# Designing a nanobody against a plasmid stabilization protein

A glutamate projects from a helix at this site, a charged side chain beside a patch of leucine, isoleucine and aromatic residues. The target is a plasmid stabilization system protein from Alphaproteobacteria, possibly just one domain of it, and the binder is a nanobody.

Target sequence: MTPKAVIFTPEALQDISDIYDWISSQGGAAIAASYLTRLESYCLCFDLLPERGSLRHDLRKGLRVTSFERRITLTSVVTQTEVIFVRLFRRGRDWEALVRTETD

Starting nanobody: EVQLVESGGGVVQPGGSLRLSCVASRIPYGAYFMAWYRQTPGNQRDWLATIALYGGTDYADSVKGRFTVSRDNAKNTVYLQMNSLRPEDTALYYCRDMVTGYWGQGTLVTVSS

Predicted complex (target, then binder):
Amino acid sequence: MTPKAVIFTPEALQDISDIYDWISSQGGAAIAASYLTRLESYCLCFDLLPERGSLRHDLRKGLRVTSFERRITLTSVVTQTEVIFVRLFRRGRDWEALVRTETD
Amino acid sequence: EVQLVESGGGVVQPGGSLRLSCVASRIPYGAYFMAWYRQTPGNQRDWLATIALYGGTDYADSVKGRFTVSRDNAKNTVYLQMNSLRPEDTALYYCRDMVTGYWGQGTLVTVSS
């Protein structure tokens, strides 16, 4: 199986930064960095398993939604050559509403 | 403007080691998502390893256990440590910023007796 390139949109990278800041404010920089390392490795593993999660065509055609440790909602789309992480949301955000607004 | 400069290539005997560097400048988002590729004549560039800002990594099966990617964020530099080199590792090695898609110019690694 040929691995797909794992890509993050600029918005997804900003989401990751926001998640880091939130965790750091709650538990400190060391805890935040450790959590982000694990989140990053999880996302990178989509190169060989790109079609994880549930398809949510109702939100956006081709959008897949996955959860990391029940704390982070990951949204992605899969092309022939890429897995593209579109947005990441921490638990407690109304991510469905945010995704619907961006799609419309 | 984005610039990626690879260095550290050279000639090494089989079983040897080499460390490549990629210095990034003016990369959006702090060079968050950086990868190493290699290319042999007549072939497409093959992905080898990726490293993210906080140290998450992934490796191609062909190099897993022999190659290690690392980074020094204070220097905006990503490294590829290559151990147990084999003649089939001979290639041009490139770093790539996976956010912008920009490539470096490459550094040549030759593994021969």
């Amino acid at each position: 199986m040929t691995p797909k390139a794992v890509i993050f949109t600029p918005e997804a990278l900003q989401d990751i930064s926001d998640i880091y800041d939130w965790i750091s404010s709650q538990g400190g920089a060391a805890i935040a960095a450790s959590y982000l390392t694990r989140l990053e490795s999880y996302c990178l593993c989509f190169d060989l398993l790109p079609e994880r999660g549930s398809l949510r065509h109702d939100l956006r055609k081709g959008l897949r939604v996955t959860s990391f440790e029940r704390r982070i909602t990951l949204t992605s789309v899969v092309t022939q050559t890429e897995v593209i992480f579109v947005r990441l949301f921490r638990r407690g955000r109304d991510w469905e509403a945010l995704v619907r607004t961006e799609t419309d | 403007e984005v610039q990626l400069v690879e260095s550290g290539g050279g000639v090494v005997q089989p079983g040897g080691s080499l460390r490549l560097s990629c210095v990034a400048s003016r990369i959006p988002y702090g060079a968050y998502f950086m990868a190493w590729y290699r290319q042999t004549p007549g072939n497409q560039r093959d992905w080898l390893a990726t490293i993210a800002l906080y140290g998450g990594t992934d490796y191609a099966d062909s190099v897993k256990g022999r190659f290690t990617v690392s980074r020094d964020n204070a220097k905006n530099t990503v490294y590829l440590q290559m151990n147990s080199l084999r003649p089939e590792d001979t290639a041009l090695y490139y770093c790539r910023d996976m956010v912008t898609g920009y490539w470096g110019q490459g550094t040549l690694v030759t593994v021969s007796s």

Numbering runs sequentially along each chain, without an antibody scheme. All structures and binding effects here are computed, not measured, and may be mistaken.

Initially, the nanobody's CDR1 loop lies against the target's hydrophobic patch, while CDR2 hydrogen-bonds to that glutamate, Glu40. Each step mutates the best design so far and is compared with it.

## Step 1: Leu53→Arg and Gly55→His

In CDR2, Leu53 grazes the target's Glu40 and Gly55 makes a backbone hydrogen bond to it. The double mutant is predicted to bind more tightly, so both mutations stay. The contacts are unchanged. Added positive charge near the glutamate may help, but no salt bridge appears, and neither mutation can be credited alone.

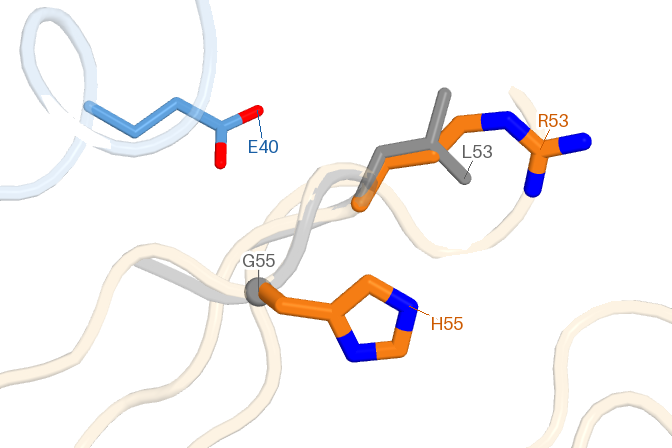
Leu53→Arg and Gly55→His beside Glu40, with old side chains gray, new ones orange and target residues blue. These views use one predicted model apiece and draw its polar contacts as dashes; the text counts only contacts that most of the models share.

## Step 2: Tyr29→Leu

Tyr29 in CDR1 rests on the target's Pro10 and Leu13. Predicted binding is much weaker with leucine, and tyrosine stays. No reliable pose emerges; a broad ring may cover this surface better than a branched chain.

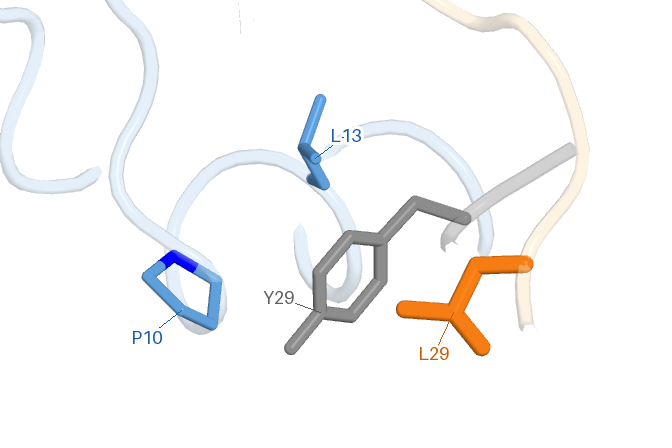
Tyr29→Leu near Pro10 and Leu13, overlaid on the earlier pose.

## Step 3: Tyr32→His

Tyr32, also in CDR1, packs against the target's Leu13, Ile16 and Glu40 and hydrogen-bonds to the glutamate. The mutant is predicted to bind far more weakly and is dropped. It cannot be placed confidently, perhaps because the smaller, more polar ring gives up packing this design depends on.

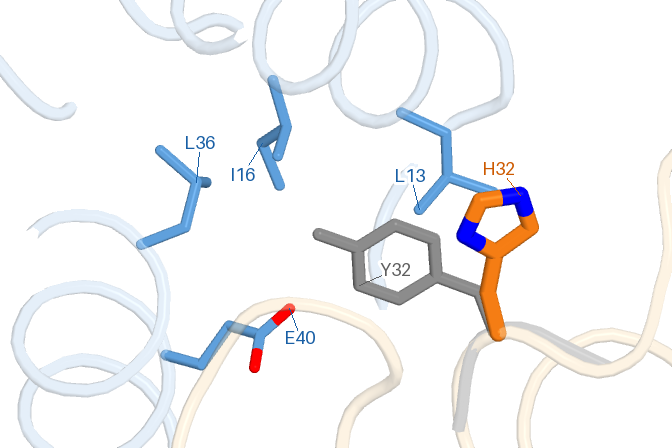
Tyr32→His near Leu13, Ile16 and Glu40, overlaid on the earlier pose.

## Step 4: Tyr54→Phe and Gly56→Glu

CDR2's Tyr54 lies against the target's Tyr20, Leu36 and Glu40, with backbone hydrogen bonds to Thr37 and Glu40. Gly56 also bonds to Glu40 through its backbone. Predicted affinity falls sharply, and the pair is rejected. The pose is uncertain. A new carboxylate beside Glu40 could repel it, though the missing hydroxyl may matter too.

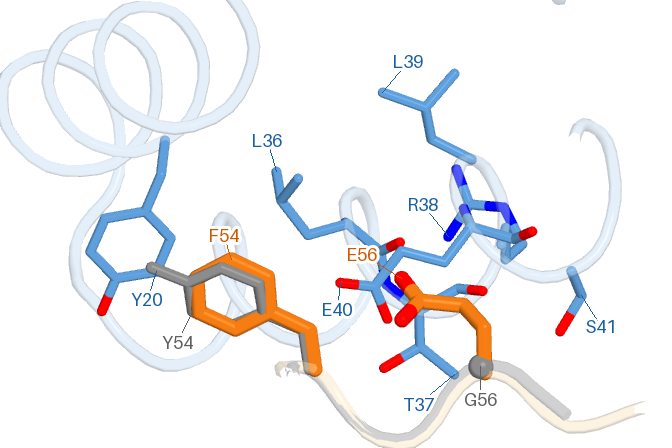
Tyr54→Phe and Gly56→Glu near Tyr20, Leu36 and Glu40, overlaid on the earlier pose.

## Step 5: Asp58→Asn and Val99→Ser

Asp58 in CDR2 touches the target's Leu44 and sits near the like charge of Asp47, while Val99 in CDR3 contacts Leu13. This variant is predicted to bind more tightly and becomes the best design so far. Asn58 hydrogen-bonds to Asp47 and the Leu44 backbone; Ser99 has no stable contact. Trading repulsion for hydrogen bonds is the likely benefit, although neither mutation is tested alone.

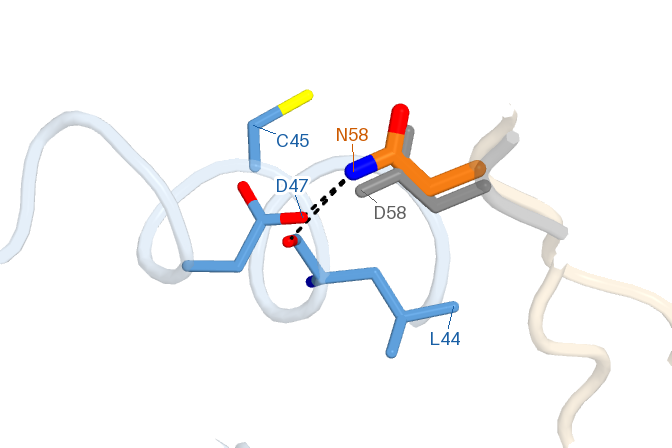
Asp58→Asn beside Leu44, Cys45 and Asp47.

## Step 6: His55→Asn

His55 contacts the target's Glu40 through a backbone hydrogen bond. Asparagine is predicted to weaken binding, so histidine remains. The bond survives, but packing shifts: the nanobody's Phe33 gains Leu13, while Tyr32 loses Phe8 and framework Trp47 loses Pro3. These contacts offer no clear explanation.

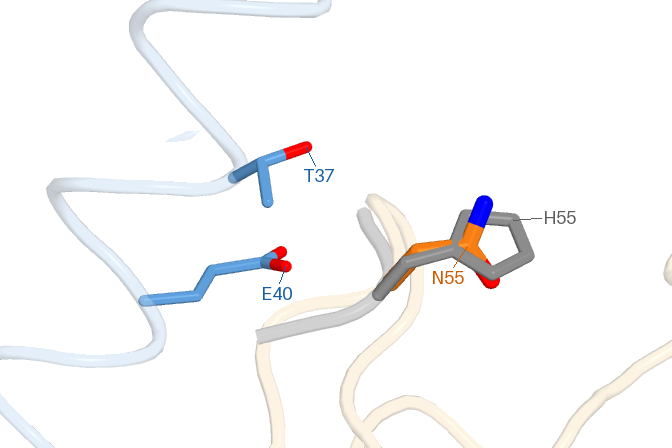
His55→Asn near Thr37 and Glu40.

## Step 7: Arg53→Tyr and Gly56→Leu

Arg53 only brushes the target's Glu40, to which the Gly56 backbone is bonded. The result is predicted to bind much more weakly and is discarded. With no dependable pose, crowding at position 56 and lost charge at 53 both remain plausible.

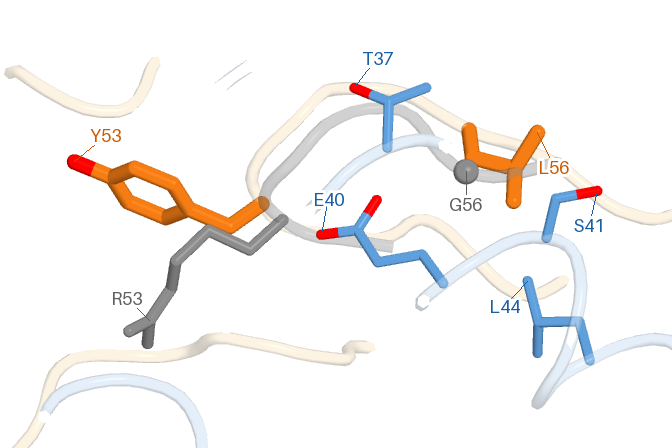
Arg53→Tyr and Gly56→Leu near Thr37, Glu40, Ser41 and Leu44.

## Step 8: Tyr54→Thr

Tyr54's ring spans the target's Tyr20, Leu36 and Glu40. Threonine brings a large predicted loss of affinity and is not kept. No convincing pose results, probably because so short a side chain cannot bridge those residues.

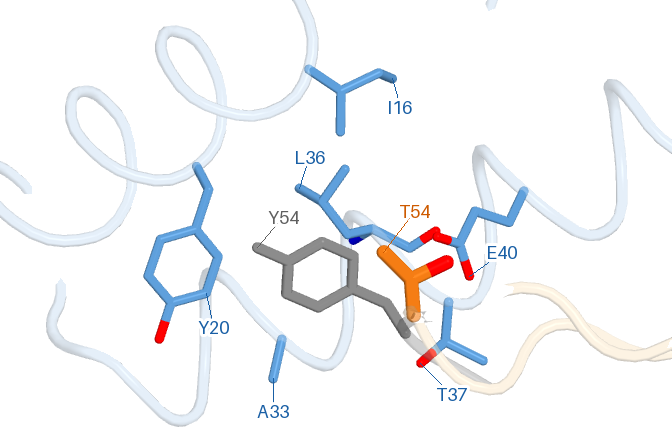
Tyr54→Thr near Tyr20, Leu36 and Glu40, overlaid on the earlier pose.

## Step 9: Gly56→Phe and Asn58→Leu

Gly56 hydrogen-bonds to the target's Glu40, and Asn58 to Asp47 and the Leu44 backbone. Binding is predicted to be far weaker, so both are retained. The mutant has no trustworthy pose. Phenylalanine may crowd the helix, and leucine's side chain cannot make asparagine's hydrogen bonds.

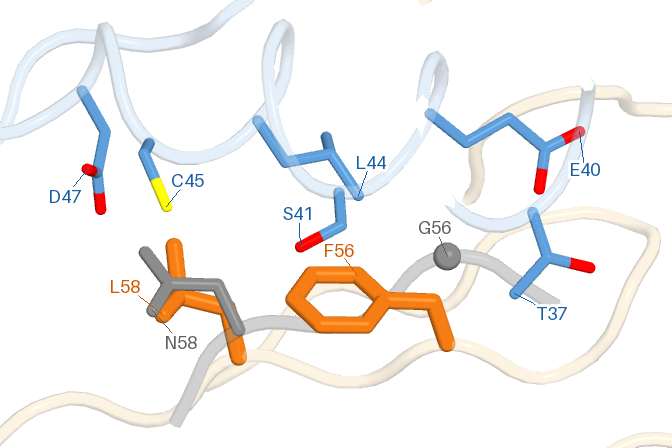
Gly56→Phe and Asn58→Leu near Glu40, Leu44 and Asp47.

## Step 10: Ala52→Arg and Met98→Leu

Ala52 in CDR2 sits against the target's Glu40, and Met98 in CDR3 skims Ala5 and Ile7. Together the mutations are predicted to weaken binding greatly, and neither stays. The placement is unreliable. Arginine complements Glu40 in charge but may not fit, and Leu98 could also contribute.

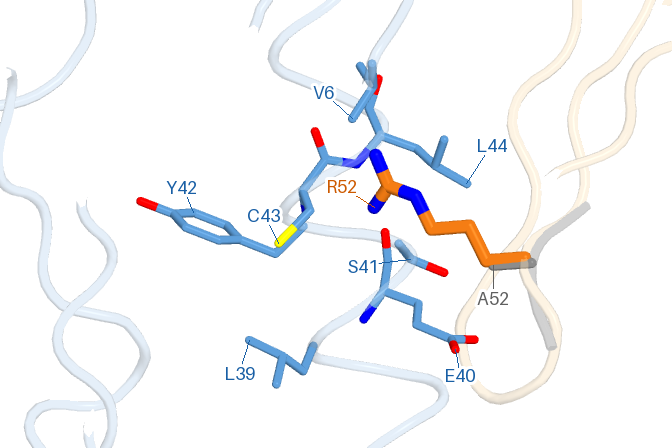
Ala52→Arg near Glu40 and Leu44, overlaid on the earlier pose.

## Step 11: Met98→Phe

Met98 lightly touches Ala5 and Ile7 on the target's strand. The mutant is predicted to bind far more weakly and is set aside. Phe98 does pack against Ala5, so the contacts don't explain the loss; a rigid ring may suit this spot less than flexible methionine.

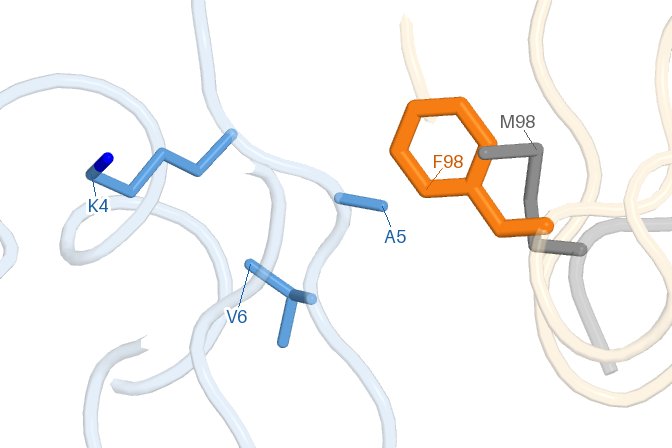
Met98→Phe beside Lys4, Ala5 and Val6.

## Step 12: Ala52→Gly

Ala52 presses on the target's Glu40. With glycine the nanobody is predicted to bind more tightly, and this mutation carries forward. Gly52 hardly touches Glu40, but Phe33 now reaches it and Leu13, and Tyr29 regains Pro10, lost in step 5. Tyr32 gives up Phe8, and Trp47 leaves Pro3. Removing the methyl group probably lets the loops settle around the glutamate.

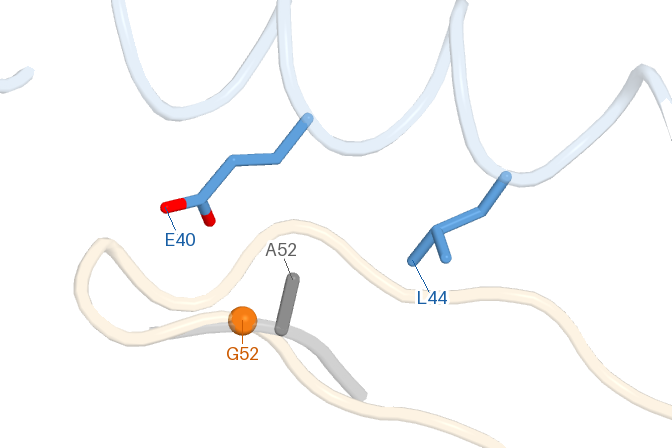
Ala52→Gly near Glu40 and Leu44.

## Step 13: Gly56→Ala

Gly56 offers the target's Glu40 a backbone hydrogen bond. Alanine is predicted to bind more weakly, so glycine stays. Ala56 keeps that bond and packs on Glu40 and Ser41, but neighboring backbone bonds disappear, from His55 to Glu40 and from Thr57 to Ser41. Even a methyl seems to displace the loop, consistent with the larger losses in pairs carrying bulkier residues here.

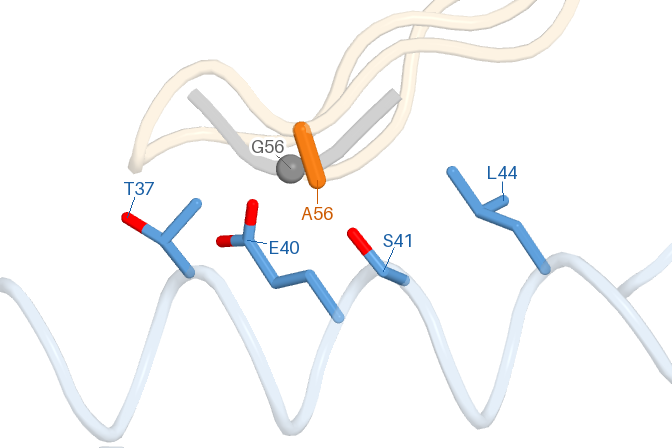
Gly56→Ala near Glu40 and Ser41.

## Step 14: Phe33→Leu and Asn58→Val

Phe33 in CDR1 contacts the target's Phe8, Leu13, Ile16, Glu40 and Leu44. Asn58 packs on Leu44 and Cys45, bonding to Asp47 and the Leu44 backbone. Predicted binding drops steeply, and the pair is dropped. Leu33 retains only Leu44, and Val58 makes no lasting contact. Lost packing and lost hydrogen bonds may both count.

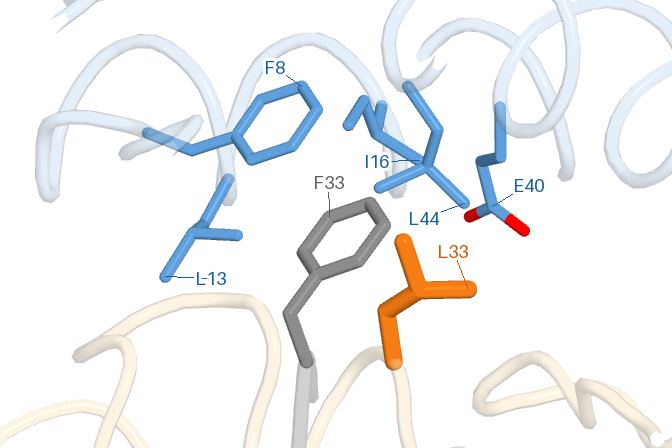
Phe33→Leu among Phe8, Leu13, Ile16, Glu40 and Leu44.

## Step 15: Ala31→Gly

Ala31 in CDR1 has no consistent contact with the target. The mutant is predicted to bind more tightly and becomes the best design so far. Gly31 makes no steady contact either, and Tyr29 loses Pro10. The contacts don't account for the gain, though extra backbone freedom might.

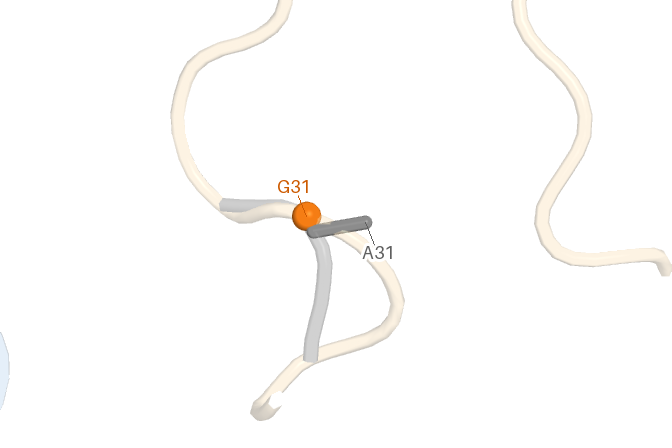
Ala31→Gly, with no target residue close enough to draw.

## Step 16: Tyr29→Phe and Met98→Leu

Tyr29 rests on the target's Leu13, and Met98 now forms a backbone-to-backbone hydrogen bond with Phe8. Weaker binding is predicted, so neither mutation is adopted. Phe29 touches Pro10, Leu13 and Gln14, but Leu98 merely grazes the strand, and both it and Ser99 lose their bonds to the Phe8 backbone. That loss may outweigh the added packing.

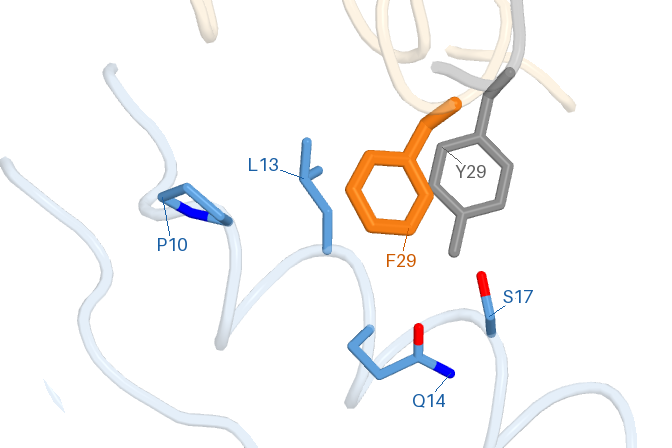
Tyr29→Phe near Pro10, Leu13 and Gln14.

## Step 17: Tyr32→His

Tyr32 still packs on the target's Leu13, Ile16 and Glu40 and hydrogen-bonds to Glu40. Predicted binding is essentially unchanged, and tyrosine is kept. His32 preserves the hydrogen bond and the Leu13 and Ile16 contacts, although CDR3 loses its bonds to Phe8. The contrast with step 3 suggests that the intervening mutations make the interface more tolerant.

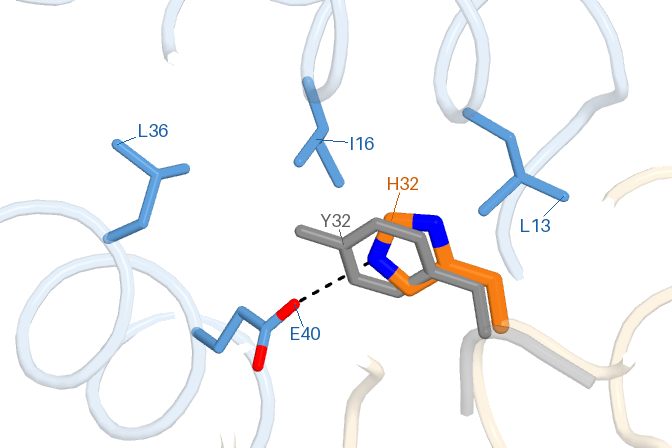
Tyr32→His near Leu13, Ile16 and Glu40.

## Step 18: Tyr29→Phe and Gly52→Glu

Tyr29 lies on the target's Leu13, and Gly52 just brushes Glu40. This pair is predicted to bind much more weakly and is rejected. No credible pose is found. Glu52 is the likelier cause, adding bulk and like charge beside Glu40, but it is not tested alone.

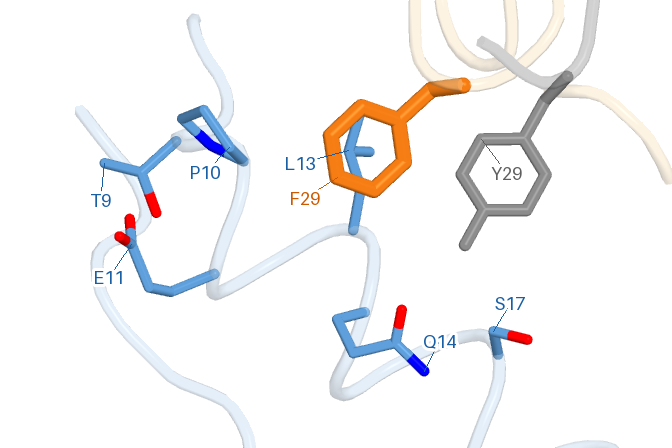
Tyr29→Phe near Pro10, Leu13 and Gln14, overlaid on the earlier pose.

## Step 19: Phe33→Leu and Arg96→Tyr

Phe33 fills the target's hydrophobic patch, while Arg96 in CDR3 grazes Ala5. Predicted affinity is far lower, and both original residues stay. Leu33 holds Phe8 and Leu44 but loses Leu13, Ile16 and Glu40. Tyr96 finds no stable partner, and CDR3's bonds to Phe8 vanish. Leucine probably underfills the patch, though it is never tried by itself.

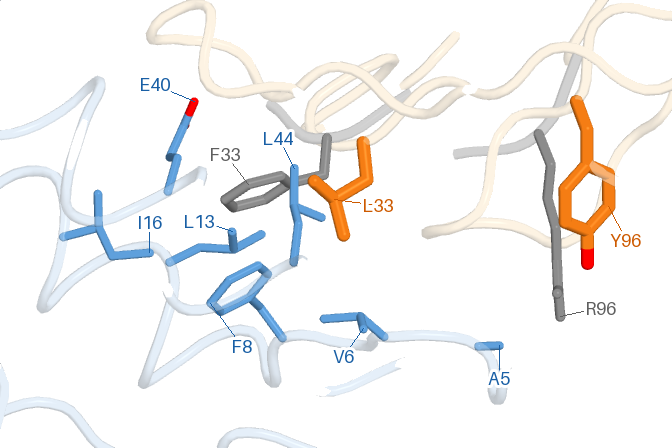
Phe33→Leu and Arg96→Tyr near Ala5, Phe8, Leu13 and Leu44.

## What this target wants

The best design overall comes from step 15 and carries Ala31→Gly, Ala52→Gly, Leu53→Arg, Gly55→His, Asp58→Asn and Val99→Ser. It is predicted to bind far more tightly than the starting nanobody, with a confidently modelled interface.

Final nanobody: EVQLVESGGGVVQPGGSLRLSCVASRIPYGGYFMAWYRQTPGNQRDWLATIGRYHGTNYADSVKGRFTVSRDNAKNTVYLQMNSLRPEDTALYYCRDMSTGYWGQGTLVTVSS

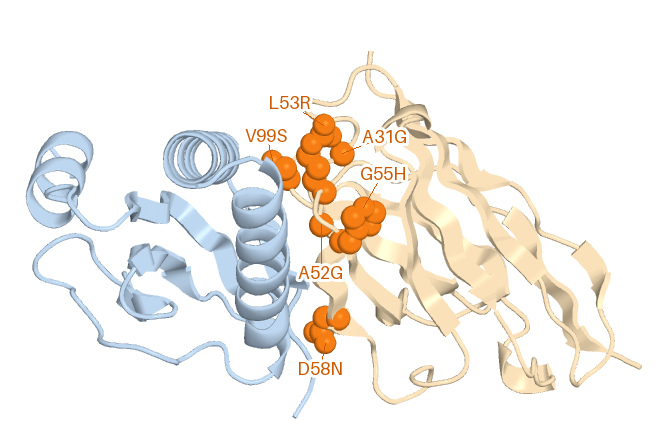
The final complex, with the target pale blue, the nanobody pale orange and mutated side chains as orange spheres.

The predictions favor a CDR2 that wraps the target's Glu40 in backbone hydrogen bonds from positions 53 to 56. Glycine does best at 52 and 56, and histidine beats asparagine at 55.

They also favor aromatic nanobody residues over the hydrophobic surface: Tyr29 on Leu13, Phe33 across Phe8, Leu13, Ile16 and Leu44, and Tyr54 against Tyr20 and Leu36. Position 32 suits a ring that can hydrogen-bond to Glu40, with tyrosine the safer choice. At the edges, the favored design has neutral Asn58 facing the target's Asp47, Met98 and Ser99 bonding to the Phe8 backbone, and glycine at 31.

The predictions argue against bulk at 52 or 56, negative charge near the target's Glu40 or Asp47, nonaromatic replacements for the rings, and hydrophobic substitutes for Asn58 or Met98, though several of these warnings rest on paired mutations.